# A minibinder for the helical face of a head-tail connector protein

A lone histidine marks the binding site on the target, a head-tail connector protein from Eubacteriales. Beside it runs a hydrophobic strip bordered by lysines and glutamates. All structures and binding outcomes here come from computation, and none has been measured.

Target sequence: MLVLEEVKNHLQVDFNDNDSFIELLIDGAYEYLEDTTGFDFKKSDSSKAKIFCLAIVNECYENRSLTTEKAGQQMSFIMKDILIKLSYEAKKRGKENAKIQN

Starting binder, 83 residues: MTREELIREIEELKRKVIAGASPEEREGYRFVFNAAITLIASGPSYEELEDILEDLIELIENPEAKEAVREFREYIREQREAQ

Folding the sequences together gives this model.
Amino acid sequence: MLVLEEVKNHLQVDFNDNDSFIELLIDGAYEYLEDTTGFDFKKSDSSKAKIFCLAIVNECYENRSLTTEKAGQQMSFIMKDILIKLSYEAKKRGKENAKIQN
Amino acid sequence: MTREELIREIEELKRKVIAGASPEEREGYRFVFNAAITLIASGPSYEELEDILEDLIELIENPEAKEAVREFREYIREQREAQ
């Protein structure tokens, strides 16, 4: 799971004033991912999930009017591609037979 | 390889991927590589670094750019084995 210290290190934030905001963004990004894929990636070691969530958190931190849901909905084609791949990972872990696409 | 050298190499790969991408794809590649650089800056194990690189390789459509990232992943494997 993406953690507060990883995000703070990237953003070069050495103060704590925004810790609660950053934690909210992390949780929101993982909630968006779970809502979209049907699988809770918070306890997984998926680097794809960390990359996806971190990209959303970075965008929302730089643009404080942007929610994690809006950032997820406005994704580029490449971010949608990573989301499709995460949906396949979710299916394998969930053992569901039904596919979202085809 | 130092963390600073690693980040410089990934930024070079990012530039190659973006240069080979359509305008529609460039922002997405920028987002993904910036996220990968963030994770790399936190000091991953070699195993985590290889996983990050593999995820990037899967997303790249341009074959020349994809091969460049694949070659770097093989270099990282060689550095790990030399440890």

The binder's helix 2 lies against target His10, Ile51 and Leu54, while helix 3 presents acidic side chains to target Lys48. Every substitution is in the binder, and each mutant is compared with the parent sequence, the best design up to that point.

## The polar rim and the hydrophobic strip

Phe31→Gln replaces a helix 2 ring that rests against target Glu59. Adding it should make binding much tighter, and it enters the parent sequence. Gln31 hydrogen-bonds to target Glu59 and Ser76, and an amide probably suits this polar spot better than a ring that shields a carboxylate from water.

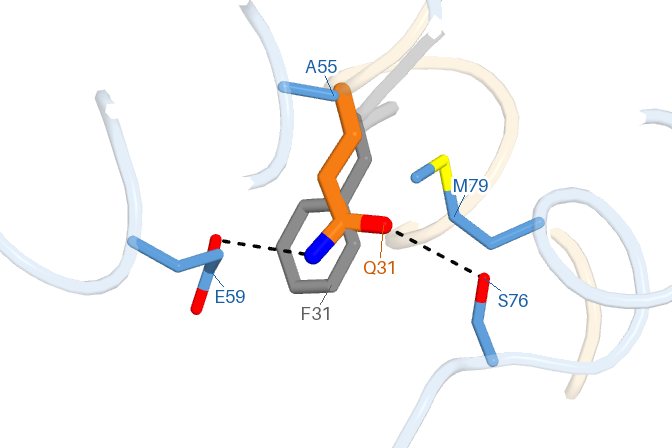
Phe31→Gln, with the old side chain in gray, the new in orange, and target Ala55, Glu59, Ser76 and Met79 in blue. Throughout, dashed lines are the polar contacts of just the one model drawn; only those that persist from model to model count as bonds in the text.

Ile52→Arg/Glu58→Gln alters helix 3, where Ile52 grazes target Ser47 and Ile51, and Glu58 pairs with target Lys48 and touches Lys85. Owing to these substitutions, the predicted complex weakens greatly. No reliable binding pose emerges, possibly because a salt bridge is removed and positive charge added near the target's lysines.

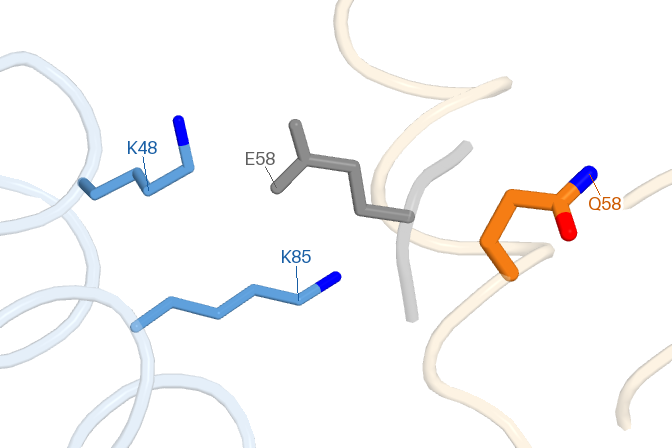
Glu58→Gln beside target Lys48 and Lys85.

In Gly28→Thr/Leu39→Lys, the original glycine skims target Ser76 and Ile78, and the leucine packs against target Lys50, Ile51 and Leu54. According to the prediction, this mutant binds far worse than the parent sequence. Its placement is uncertain, but a lysine would plausibly be ill suited to a hydrophobic patch beside another positive charge.

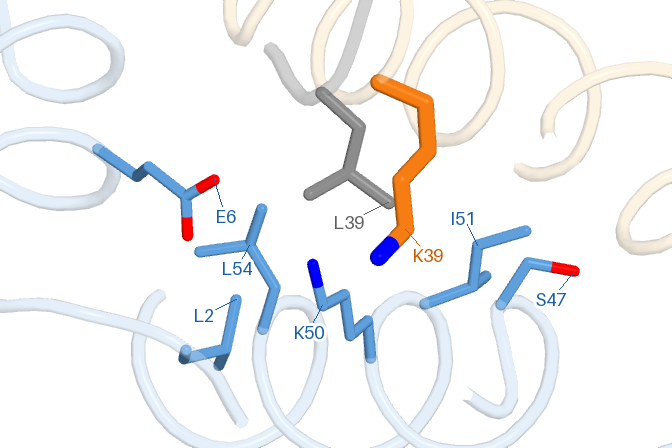
Leu39→Lys laid onto the parent's pose, with target Lys50, Ile51 and Leu54.

Ser42→Asp/Glu48→Gly replaces a serine that brushes target Glu6 and a glutamate that forms a salt bridge with target Lys50. The computed effect on binding is strongly unfavorable. Asp42 presses against the like-charged target Glu6, and Gly48 only grazes target Ser47, so repulsion and the lost bridge may both contribute.

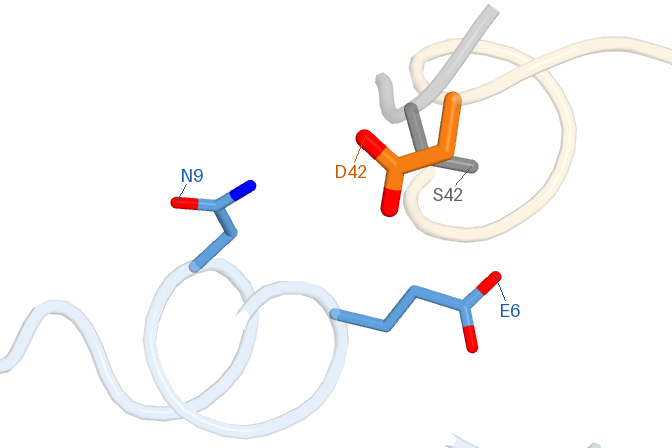
Ser42→Asp beside target Glu6 and Asn9.

Glu25→Leu/Ile52→Pro changes a glutamate lying against target Ile78 and the isoleucine near target Ser47 and Ile51. In this mutant, interaction is expected to be disfavored. Leu25 meets target Phe77 and Pro52 meets Ser47, while binder Leu39 loses target Leu54. Proline may distort helix 3.

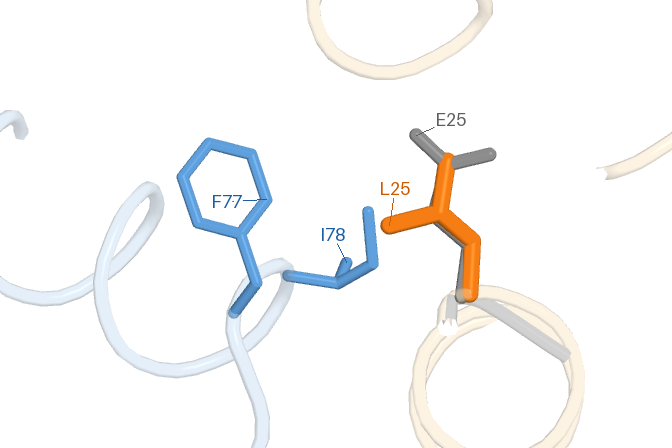
Glu25→Leu beside target Phe77 and Ile78.

Ile52→Val alone trims one carbon from that same isoleucine. Adding it should make binding weaker. Valine keeps the same faint contacts with target Ser47 and Ile51, so these do not explain the loss.

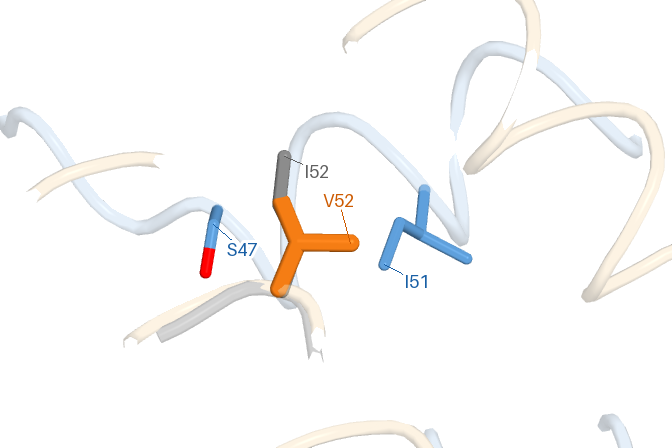
Ile52→Val beside target Ser47 and Ile51.

## Around the binder's interface leucines

Tyr29→Met/Leu39→Trp replaces a tyrosine resting on target Ile78 and the leucine on target Lys50, Ile51 and Leu54. Owing to the pair, the modelled complex weakens sharply. It has no dependable geometry, and tryptophan may simply be too large for the leucine's space.

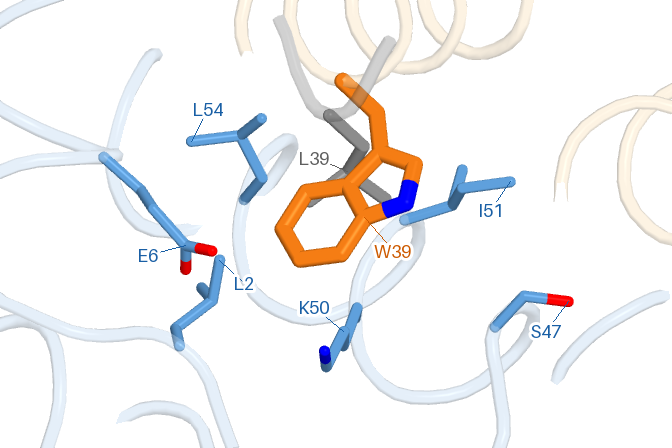
Leu39→Trp among target Glu6, Lys50, Ile51 and Leu54.

Glu48→Lys/Leu59→Lys changes the partner of target Lys50 and a leucine contacting target Ile78, Asp81 and Ile82. The prediction has this mutant binding far worse than the parent sequence. It cannot be placed with confidence, and the added positive charges are probably repelled by the target's lysines.

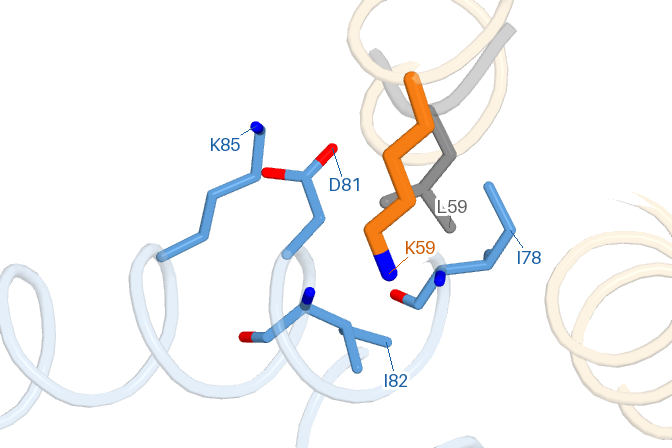
Leu59→Lys laid onto the parent's pose, with target Ile78, Asp81, Ile82 and Lys85.

Leu39→Phe/Leu59→Gly replaces both leucines, one seated by target Ile51 and the other by target Ile82. The predicted effect on binding is highly unfavorable. The pose is unresolved; the ring may crowd its site, while glycine gives up packing and may loosen helix 3.

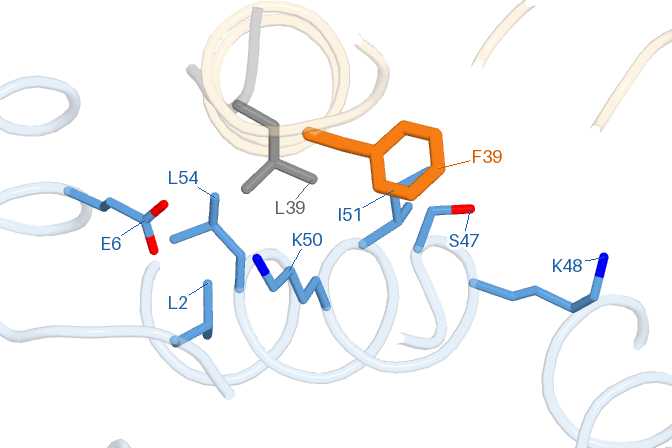
Leu39→Phe laid onto the parent's pose, with target Lys50, Ile51 and Leu54.

## Near target Lys48 and Ile78

Asp55→Trp/Leu59→Val shortens the leucine by target Ile82 and removes a well-connected aspartate. Asp55 hydrogen-bonds to target Ser47 and the Lys48 backbone, pairs with the Lys48 charge and touches Ile51. Interaction is expected to be strongly disfavored in this mutant. No trustworthy pose results, plausibly because tryptophan cannot reproduce that polar network.

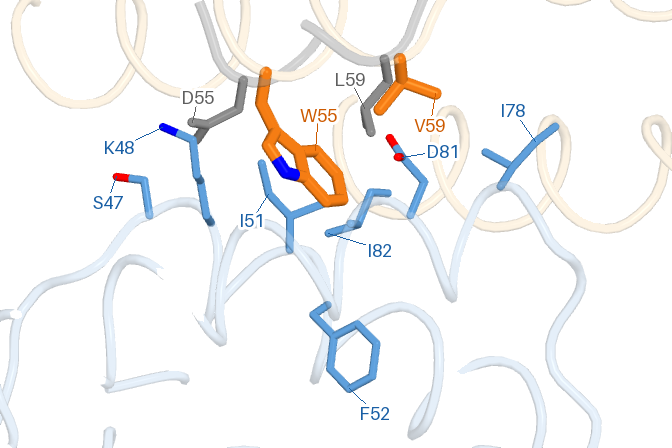
Asp55→Trp/Leu59→Val with target Ser47, Lys48, Ile51, Ile78 and Ile82.

Gly28→Asp/Tyr29→Trp changes the glycine near target Ser76 and Ile78 and the tyrosine on Ile78. Adding both should make binding much weaker. The new contacts are unknown, though a charge and a larger ring may fit poorly beside the target isoleucine.

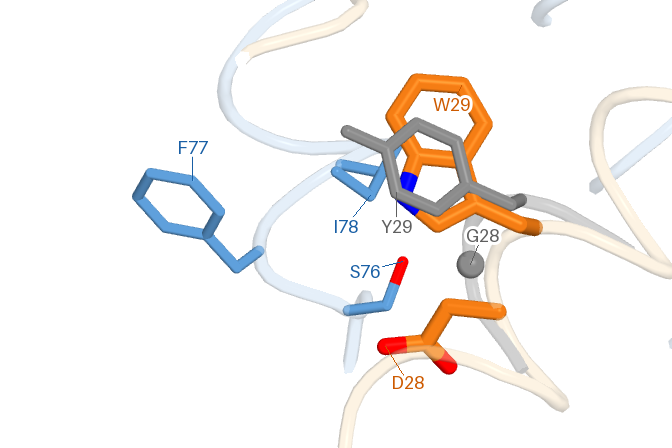
Gly28→Asp/Tyr29→Trp laid onto the parent's pose, with target Ser76, Phe77 and Ile78.

Asn34→Tyr/Asp55→Tyr replaces an asparagine just reaching target His10 and the aspartate bonded to target Ser47 and Lys48. With these tyrosines, the computed complex weakens greatly. It adopts no well-defined arrangement, and loss of the aspartate's bonds is again a likely contributor.

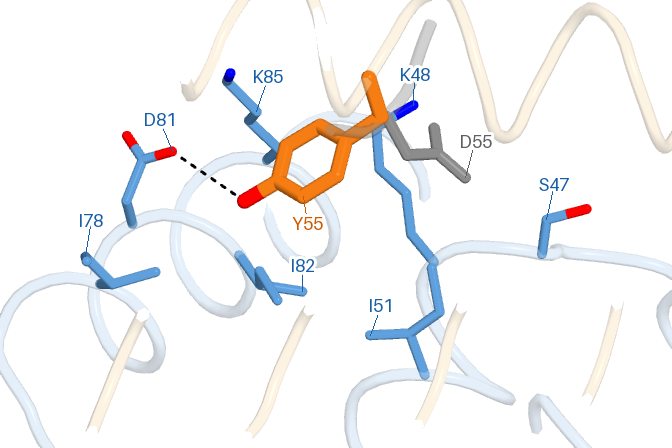
Asp55→Tyr with target Ser47, Lys48, Ile51 and Ile82.

Ala36→Leu/Leu59→Val enlarges an alanine with no consistent target contact and shortens the leucine on target Ile78, Asp81 and Ile82. According to the prediction, binding is far worse than for the parent sequence. Leu36 grazes target Ile51, Val59 trades target Ile82 for Lys85, and binder Asp55 loses both hydrogen bonds. The added bulk may shift the helices against the target.

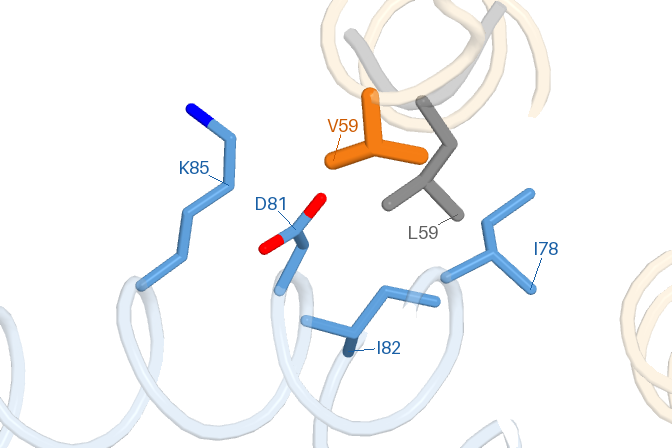
Leu59→Val beside target Ile78, Asp81, Ile82 and Lys85.

## From target His10 across to Met79

Thr38→Ser/Phe72→Ala changes a threonine that hydrogen-bonds to target His10 and touches Leu54, plus a helix 4 phenylalanine without steady target contact. The predicted effect is favorable, and both join the parent sequence. Ser38 keeps the histidine bond but loses target Leu54, Ala72 stays off the interface, and binder Leu59 loses target Ile78. These contacts leave the gain unexplained.

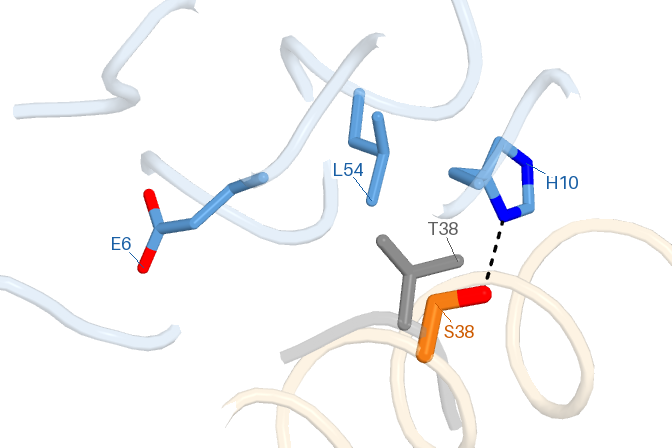
Thr38→Ser beside target Glu6, His10 and Leu54.

Leu59→Val alone shortens a side chain that now touches target Asp81 and Ile82. Interaction should be essentially unaffected, and the parent sequence keeps leucine. Valine retains target Ile82, which may be enough. This hints that its earlier partner substitutions caused those losses, although the background has since changed.

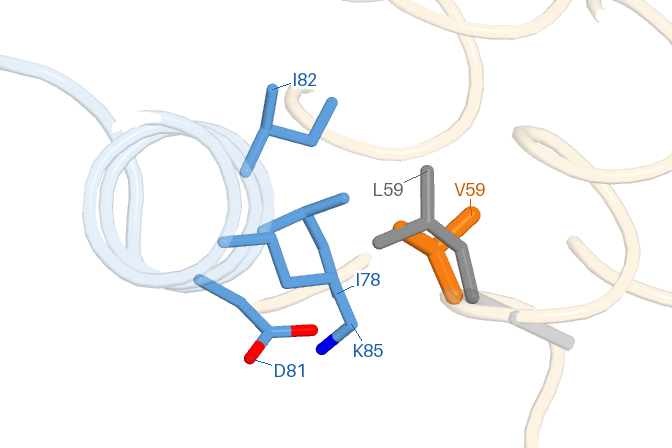
Leu59→Val with target Ile78, Asp81, Ile82 and Lys85.

Gly28→Ala/Asp55→Phe replaces the glycine skimming target Ser76 and Ile78 and the aspartate held by target Ser47 and Lys48. Adding the pair should make binding weaker. Ala28 also brushes target Met79, and Phe55 packs against target Lys48, Ile51 and Ile82. Even with new bonds from binder Glu25 to the target backbone, this apparently cannot repay the aspartate's lost polar contacts.

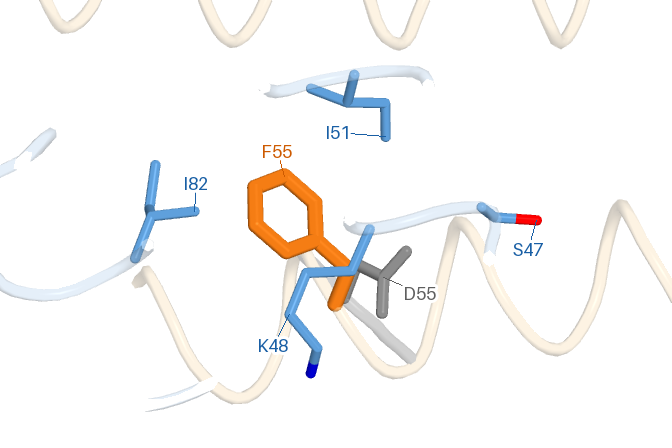
Asp55→Phe with target Ser47, Lys48, Ile51 and Ile82.

Gly28→Leu/Tyr75→Arg changes the same glycine and a helix 4 tyrosine lacking stable target contact. Owing to these substitutions, the predicted complex strengthens, and both are kept. Leu28 packs against target Ile78 and Met79, while Arg75 makes no steady contact. Binder Glu27, Gln31 and Val32 gain packing as Tyr29, Leu39 and Leu59 lose some. Hydrophobic coverage by Leu28 is a plausible cause, but no mutant isolates it.

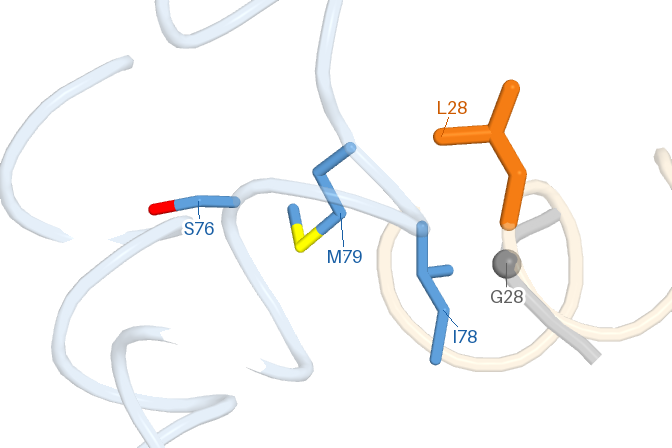
Gly28→Leu beside target Ser76, Ile78 and Met79.

## The interface as a whole

The best design carries Gly28→Leu/Phe31→Gln/Thr38→Ser/Phe72→Ala/Tyr75→Arg. Its interface is modelled with confidence, and it is predicted to bind far better than the start.

Final sequence: MTREELIREIEELKRKVIAGASPEERELYRQVFNAAISLIASGPSYEELEDILEDLIELIENPEAKEAVREARERIREQREAQ

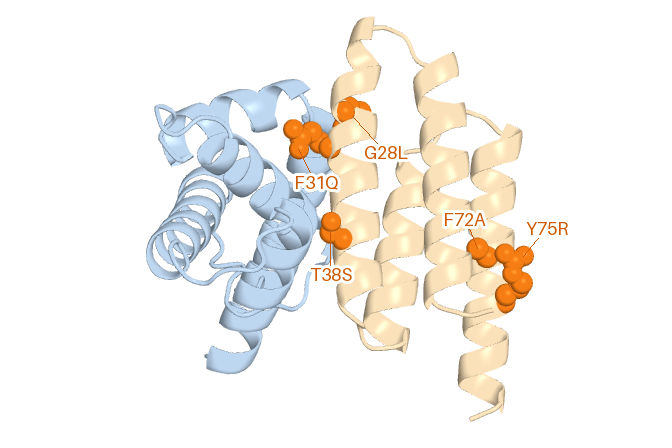
The final complex, with the target in pale blue, the binder in pale orange and side chains that differ from the start as orange spheres.

The predictions favor aliphatic side chains along the hydrophobic strip: binder Val32, Ala35 and Leu39 over target Ile51 and Leu54, and binder Leu28 on target Ile78 and Met79. Binder position 52 prefers isoleucine to valine, whereas position 59 can tolerate valine.

At the rim, they favor matched polar partners. Binder Gln31, bonded to target Glu59, is the only gain traced to a single substitution, and a small hydroxyl at position 38 serves target His10. On helix 3, Glu48 pairs with target Lys50, Asp55 with target Ser47 and Lys48, and Glu58 with target Lys48 and Lys85.

The predictions disfavor mutants that remove those acids, put lysine or an aromatic ring at binder position 39, enlarge position 36, place aspartate at position 42, or introduce proline or glycine into helix 3. These cautions rest on paired substitutions, so the individual costs remain uncertain.